Mutations in a minibinder against a sunflower pseudobarrel protein

The target was the putative DNA-binding pseudobarrel domain-containing protein of Helianthus annuus.

Target sequence: MNLLRTQEPVVAPIDVVEEPAIDEQQDGRVYNFVRMASKDLRLPDNVSRIAKLDSDLKPMTVRLLHLTEQEEFTNRTRREKRGEGFRYALCKWSRFMKRARINEGDTVHFSFDETHQVLNVELVVPHKRSTD

Starting binder: LLRLLERLLREQHEILIEMVEYIQRRRRGEEPDPNTPFAGMSPEEAERELERRFRERRRTRRAYQRAKAQAEREQQ

Predicted complex (target, then binder):
């Protein structure tokens, strides 16, 4: 197995621990991931660990940086059994998408800010351009 | 200042969308729109530029939030 670290995605990849030290000094560590918008927002395992999600219904704050107004919301996470372990998802995500102007099928770029313990929506790429 | 930063954030967001779409089209082997400012970049070049622009937008967002907080204090 070659080290997939050389094939990581464009933005600071989900599992890339920090190939540059630069981000830590400015904003602390930020963990990026991408999801296609659907009814559920499943959190990556590394983000769940860094967010210290270790029980059901722990809160998570989401910040809408893709909007100019920069709104925030806090909702609970839902713990789900997955094989021998757990995964976490954000409750009320489908209602949240409406407020965030995110449509099902859009590609959403997130970053989790470890220092501030906030999930950022950085970019929403429409699957169908609004000018359509 | 606030208006300028708001406009810049919107412009940066649109460019990021276009770059992601460009990279996706190049990786599918499709012909991208030649009118984009990054036409002619390899996918690798575009990915590096995308990363740079994400960092730039984060800096712009911080400047916007500082300016907004200052303006709100002056209203009180």
């Amino acid at each position: 197995m070659n080290l997939l670290r050389t094939q990581e995605p464009v933005v600071a990849p989900i599992d890339v621990v920090e190939e540059p030290a630069i981000d830590e000094q400015q904003d602390g560590r930020v963990y990026n991931f991408v999801r296609m918008a659907s009814k559920d927002l499943r959190l990556p395992d590394n983000v769940s660990r860094i967010a210290k999600l270790d029980s059901d219904l722990k809160p998570m704050t989401v910040r809408l940086l893709h909007l100019t107004e920069q709104e925030e919301f806090t909702n609970r996470t839902r713990r789900e059994k997955r094989g021998e372990g757990f995964r976490y998802a954000l409750c009320k995500w489908s209602r949240f998408m409406k407020r965030a102007r995110i449509n099902e099928g859009d590609t959403v770029h997130f970053s989790f800010d470890e220092t501030h313990q906030v999930l950022n929506v950085e970019l929403v790429v429409p699957h169908k351009r609004s000018t359509d | 200042l606030l208006r300028l930063l708001e406009r810049l954030l919107r412009e940066q967001h649109e460019i990021l969308i276009e770059m992601v779409e460009y990279i996706q089209r190049r990786r599918r082997g499709e012909e991208p729109d030649p009118n984009t400012p990054f036409a002619g970049m390899s996918p690798e070049e575009a990915e590096r530029e995308l990363e740079r622009r994400f960092r730039e937008r984060r800096r712009t967002r911080r400047a916007y939030q500082r300016a907004k907080a200052q303006a709100e204090r002056e209203q009180q």

Nothing was measured in a laboratory; every structure and every effect on binding was a computed prediction.

Trial 1. The starting binder received L16Y and E72K. Its Leu16, in the first helix, lay against target Leu123, while its Glu72, in the second, had no lasting contact. With these mutations, predicted affinity fell steeply, and the starting design remained the current lead. The variant could not be placed reliably on the target. A larger, more polar tyrosine may have fitted poorly beside target Leu123, although E72K was not tested separately.

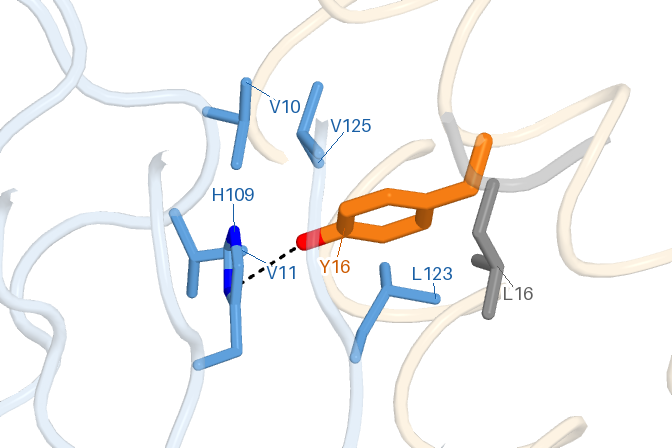
L16Y, with the old side chain gray and the new one orange, and target Val10, Val11, His109, Leu123 and Val125 in blue. Dashes in these pictures mark polar contacts in a single prediction; only those that persist from model to model count as bonds in the text.

Trial 2. I15E and E21L altered the binder's first helix, where Ile15 had no steady partner and Glu21 rested on target Val125. Modelled engagement intensified, and the variant became the current lead. Binder Glu15 stayed free of the target, whereas Leu21 met target Val125 and Arg129. Binder Glu18 and Arg59 gained salt bridges to target Arg129 and Asp23, respectively, and binder Phe54 reached target Glu122. Leucine plausibly suited the nonpolar valine better than a carboxylate had, but either mutation could have contributed.

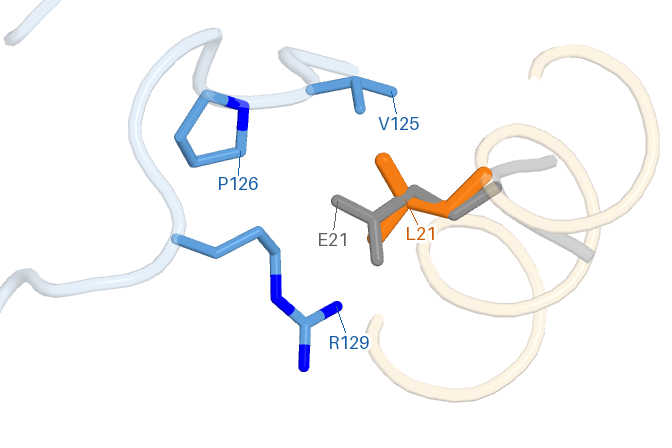
E21L with target Val125, Pro126 and Arg129.

Trial 3. R10H came with R61F. Binder Arg10 grazed target Thr68; binder Arg61 lay against target Leu65 and Gln70 and hydrogen-bonded to the Leu65 backbone. The pair was predicted to be roughly affinity-neutral and was not kept. In the binder, His10 had no steady contact and Phe61 retained only the packing with target Leu65. Both recently gained salt bridges disappeared, and binder Arg58 traded its hydrogen bond to target Asn32 for packing against target Val30 and Glu122. The added packing may have offset the polar losses.

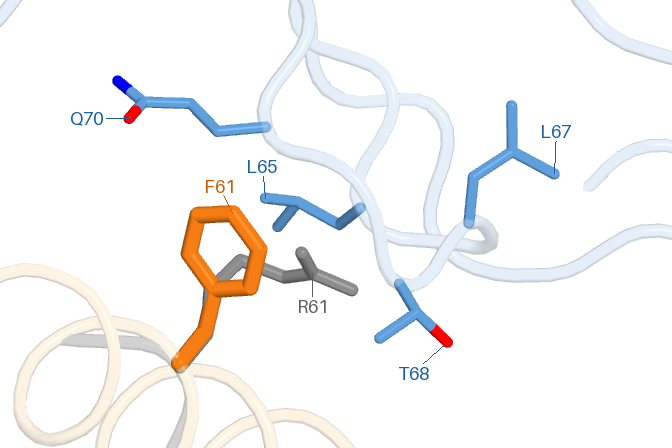
R61F with target Leu65, Leu67, Thr68 and Gln70, the old binder superimposed on the new pose.

Trial 4. R10S alone replaced the binder arginine that skimmed target Thr68. The computed hold was neither appreciably tighter nor looser, so the current lead stood. Binder Ser10 found no partner, and the bridge from binder Arg59 to target Asp23 lapsed. Apparently neither that bridge nor the long side chain at position 10 contributed much.

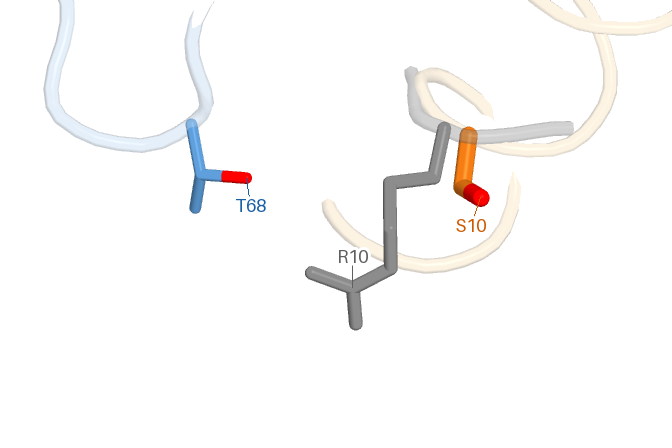
R10S with target Thr68.

Trial 5. V20I added one carbon to binder Val20, which sat against target Val125. When it was applied, predicted binding weakened, and valine was retained. Binder Ile20 touched target His109, Leu123 and Val125, but the salt bridges of binder Glu18 and Arg59 were lost. The extra bulk may have disturbed an already close fit, despite reaching more of the target.

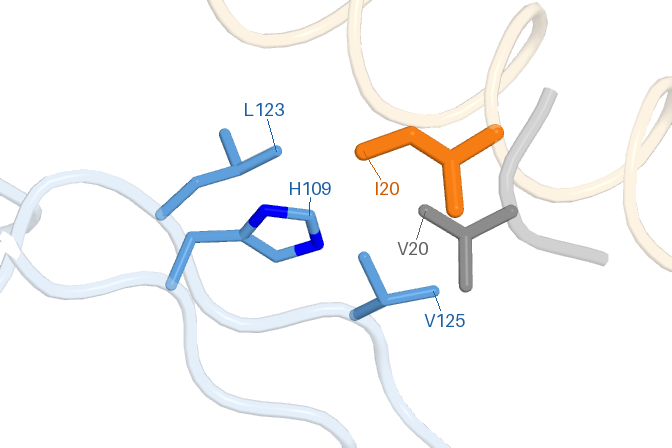
V20I with target His109, Leu123 and Val125.

Trial 6. R58F, R61P and R66K all fell in the binder's second helix. There, Arg58 hydrogen-bonded to target Asn32 and paired with target Glu122, Arg61 contacted target Leu65 and Gln70, and Arg66 had no steady partner. Expected affinity decreased sharply, and the set was discarded. No dependable bound arrangement emerged. Phenylalanine cannot reproduce arginine's polar bonds, and proline tends to break helices, so either could have been responsible.

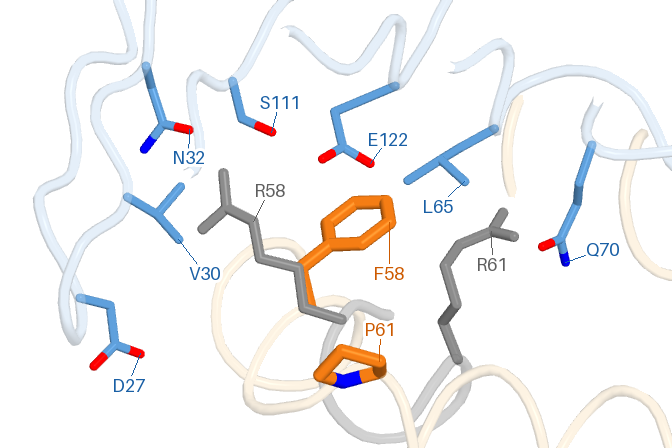
R58F and R61P with target Asp27, Val30, Asn32, Leu65, Gln70, Ser111 and Glu122.

Trial 7. Q24S and R58L changed two polar binder residues: Gln24, hydrogen-bonded to target Thr107, and Arg58, linked to target Asn32 and Glu122. Predicted engagement waned greatly, leaving the current lead in place. The variant's position on the target was uncertain. Together with the preceding trial, this suggested that binder position 58 needed a positively charged hydrogen-bond donor, although neither trial isolated it.

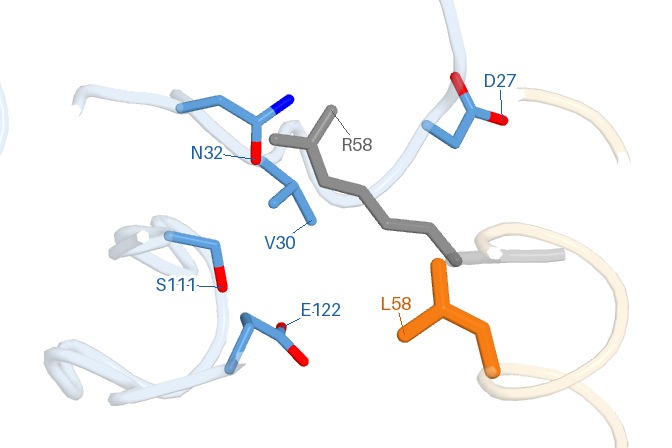
R58L with target Asp27, Val30, Asn32, Ser111 and Glu122.

Trial 8. R25K, A39L and R57Q were combined. Binder Arg25, in the first helix, and Ala39, in the loop, had no lasting target contacts; binder Arg57 brushed target Leu65 and Glu122. The combination was computed to be affinity-enhancing and became the current lead. Of the new residues, only Gln57 reached the target, touching its Glu122 lightly, and the salt bridges of binder Glu18 and Arg59 dropped out. The contacts did not explain the gain.

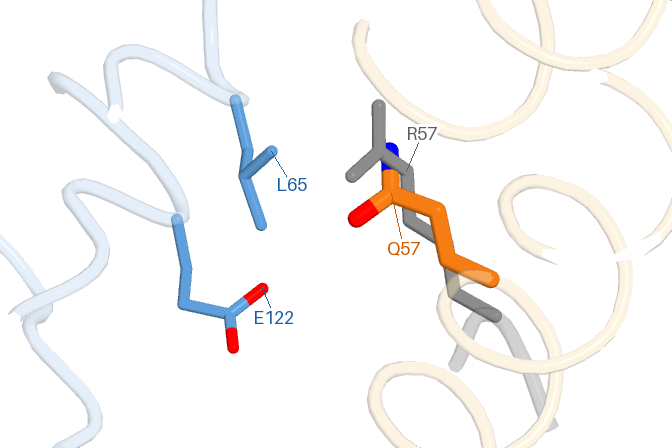
R57Q with target Leu65 and Glu122.

Trial 9. L4Q replaced a leucine near the binder's amino terminus that had no steady target contact. The predicted hold became far tighter, making this the current lead. Binder Gln4 also stayed off the target, but binder His13 moved from target His66 to Leu67, and binder Val20 and Tyr64 gained contacts with target His109 and Thr68, respectively. The effect was presumably indirect, perhaps through a subtle change in how the helices sat.

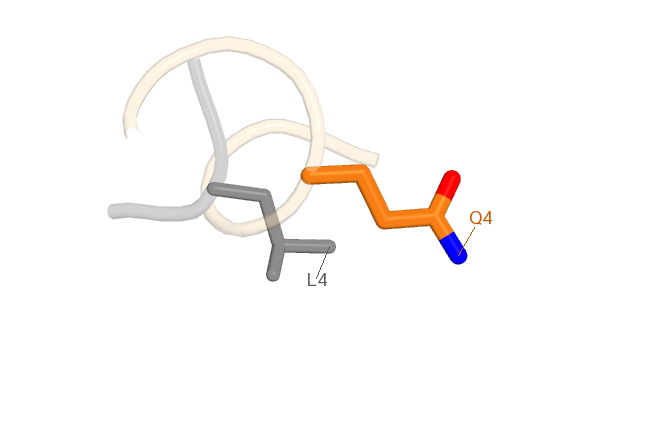
L4Q, with no target residue near enough to draw.

Trial 10. L9I exchanged binder Leu9, in glancing contact with target Leu67 and Thr68, for its isomer. Once it was applied, modelled binding weakened severely, and the mutation was dropped. Binder Ile9 had no steady contact, and the binder shifted: its Glu6 and Tyr64 left target Thr68, and its His13 returned from target Leu67 to His66. Isoleucine branches closer to the backbone and favors helices less, which may have unsettled this end of the interface.

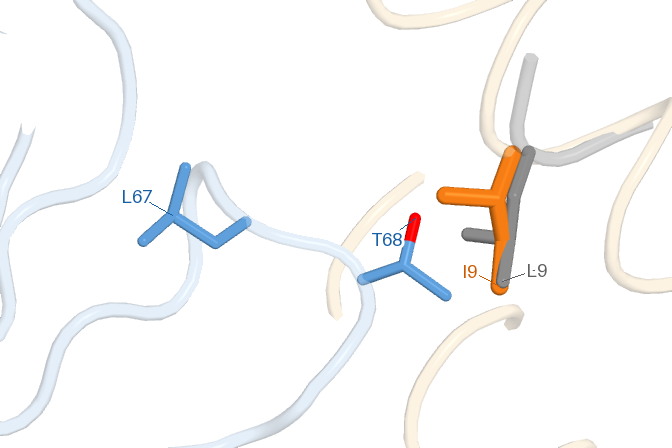
L9I with target Leu67 and Thr68.

Trial 11. L16F, V20A and L50K were made together. Binder Leu16 rested on target Leu123, binder Val20 on target His109 and Val125, and binder Leu50 just reached the same histidine. Predicted affinity decreased greatly, and none was kept. No reliable complex was obtained. As with tyrosine, an aromatic ring at position 16 may have been too bulky, though lost packing at 20 or a new charge at 50 could also have mattered.

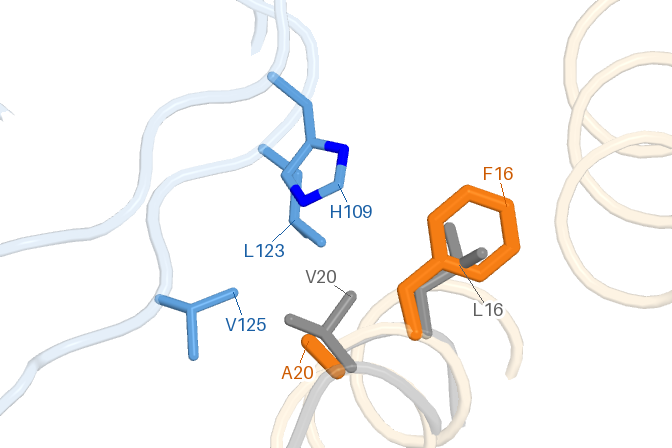
V20A and L16F with target His109, Leu123 and Val125, the variant superimposed on the earlier design's pose.

Trial 12. Q12H and I17A changed binder Gln12, which had no regular partner, and Ile17, which spanned target Leu123 and Val125. Computed engagement waned sharply, and the current lead was retained. Binder His12 remained unengaged, while Ala17 only skimmed target Leu123, Val124 and Val125. Binder Gln65 gained a hydrogen bond to target Gln70, but binder His13 and Tyr64 lost target Leu67 and Thr68. Reduced hydrophobic burial at position 17 was the likelier cause, though it was not isolated.

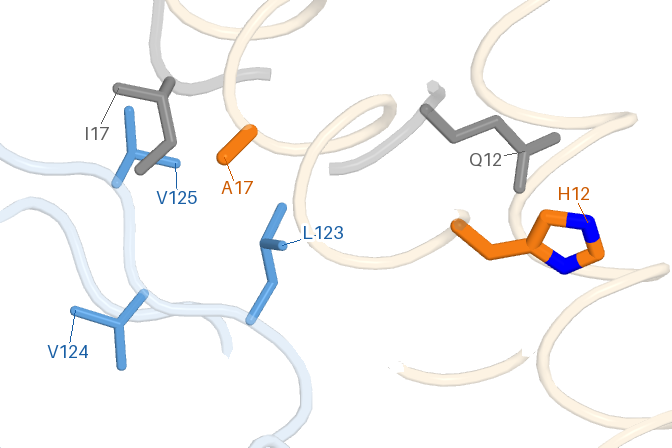
I17A and Q12H with target Leu123, Val124 and Val125.

Trial 13. R10W, H13V and R61H involved both binder helices. Binder Arg10 grazed target Leu67, binder His13 lay against that leucine, and binder Arg61 against target Leu65. The set was predicted to be strongly affinity-reducing and was rejected. The binding geometry was left unresolved. Because positions 10 and 61 had tolerated other replacements, suspicion fell on the shorter Val13, without clearing the tryptophan or histidine.

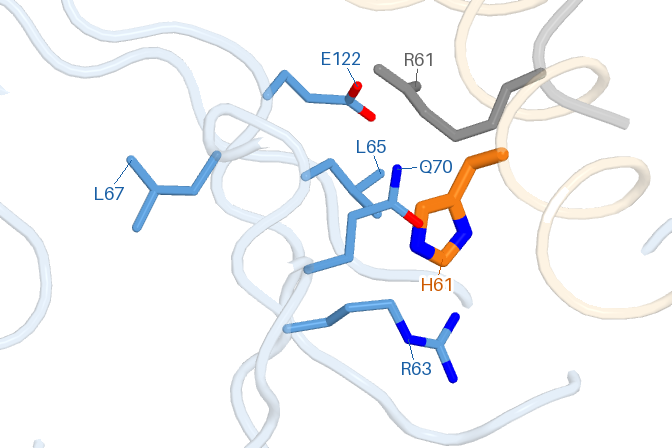
R61H with target Arg63, Leu65, Leu67, Gln70 and Glu122.

Trial 14. H13E and F54L replaced two binder rings: His13, against target Leu67, and Phe54, across target His109, Glu122 and Leu123. The modelled hold was far looser, and both rings were kept. Binder Glu13 merely brushed target His66 and Leu123, as binder Leu54 did target His109 and Glu122. The binder shifted, its Glu6 leaving target Thr68 while its Arg58 and Arg61 added contacts with target Glu122. These apparently could not replace the packing supplied by one or both rings.

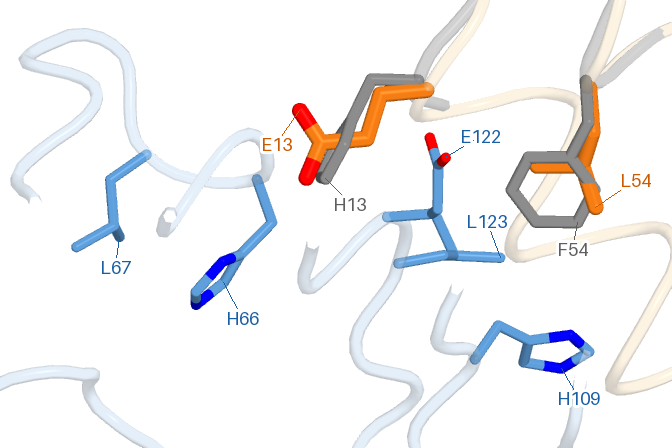
F54L and H13E with target His66, Leu67, His109, Glu122 and Leu123.

Trial 15. L9I, V20I and L21V lay along the binder's first helix, where Leu9 lightly touched target Leu67 and Thr68, Val20 met target His109 and Val125, and Leu21 shared that valine. When they were applied, predicted binding weakened greatly, and the current lead stood. The variant had no trustworthy placement. L9I and V20I had each been unfavorable alone and probably contributed here, leaving the effect of L21V unknown.

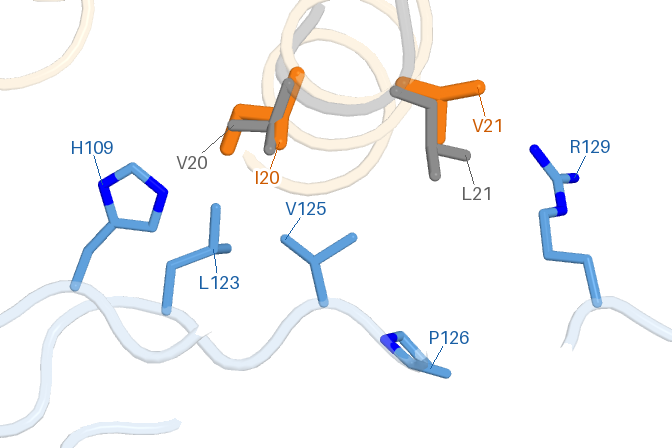
V20I and L21V with target His109, Leu123, Val125, Pro126 and Arg129, the variant superimposed on the earlier design's pose.

Trial 16. R62S replaced binder Arg62, which lay against target Asp27 and formed a salt bridge with it. Expected affinity stayed about level, and the mutation was not adopted. Binder Ser62 made no lasting contact. The bridge seemed dispensable, perhaps because pairing the charges scarcely repaid the cost of taking them from water.

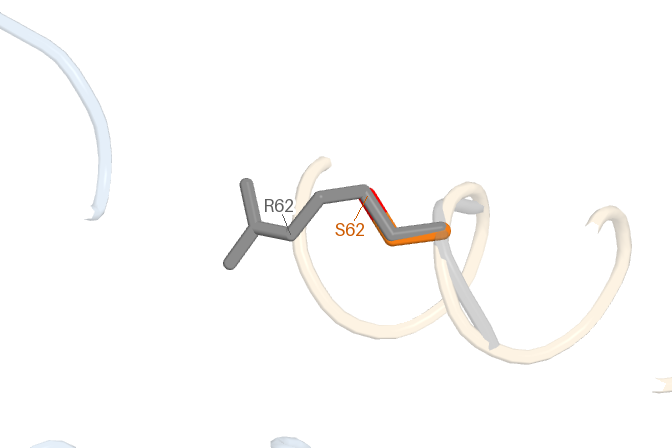
R62S, the old binder superimposed on the new pose, with no target residue near enough to draw.

Trial 17. E6N changed binder Glu6, which rested against target Thr68. Predicted engagement waned steeply, and glutamate was retained. Binder Asn6 had no steady partner, and the pose moved: binder His13 and Tyr64 lost target Leu67 and Thr68, although binder Arg61 gained a salt bridge to target Glu122. Shorter, uncharged and less suited to a helix, asparagine may have failed to anchor this end.

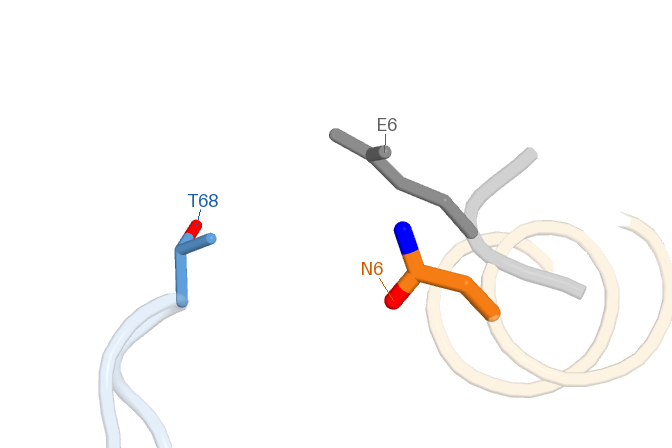
E6N with target Thr68.

The best design overall came from trial 9. It carried L4Q, I15E, E21L, R25K, A39L and R57Q, and was predicted to bind far better than the start, with a confidently modelled interface.

Final binder: LLRQLERLLREQHEELIEMVLYIQKRRRGEEPDPNTPFLGMSPEEAERELERRFREQRRTRRAYQRAKAQAEREQQ

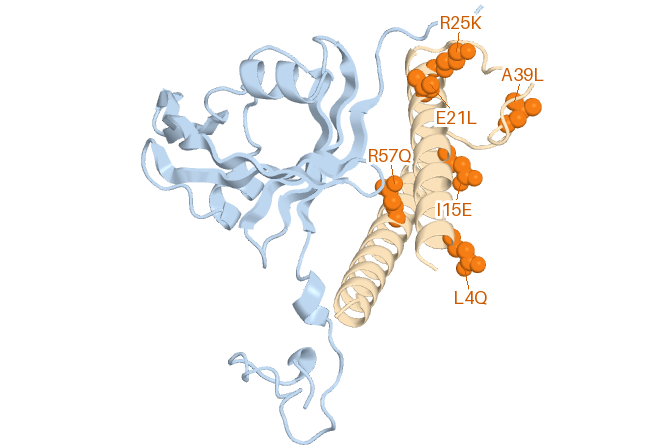
The final complex, with the target pale blue, the binder pale orange and side chains differing from the start as orange spheres.

The predictions favored a closely fitted nonpolar binder face over target His109, Leu123 and Val125: aliphatic Leu16, Ile17, Val20 and Leu21, with aromatic Phe54. At the target's Leu67 and Thr68 loop, they favored binder Glu6, Leu9, His13 and Tyr64, with glutamine rather than leucine at position 4, outside the interface. Among polar contacts, binder Arg58 appeared important for joining target Asn32 and Glu122, and binder Gln24 may have helped at target Thr107. Binder positions 10, 61 and 62 each tolerated a replacement. Single mutations argued against isoleucine at binder positions 9 and 20 and asparagine at 6. Combined mutations argued, less certainly, against aromatic residues at 16, alanine at 17, losing the rings at 13 and 54, nonpolar residues at 58 and proline within the second helix.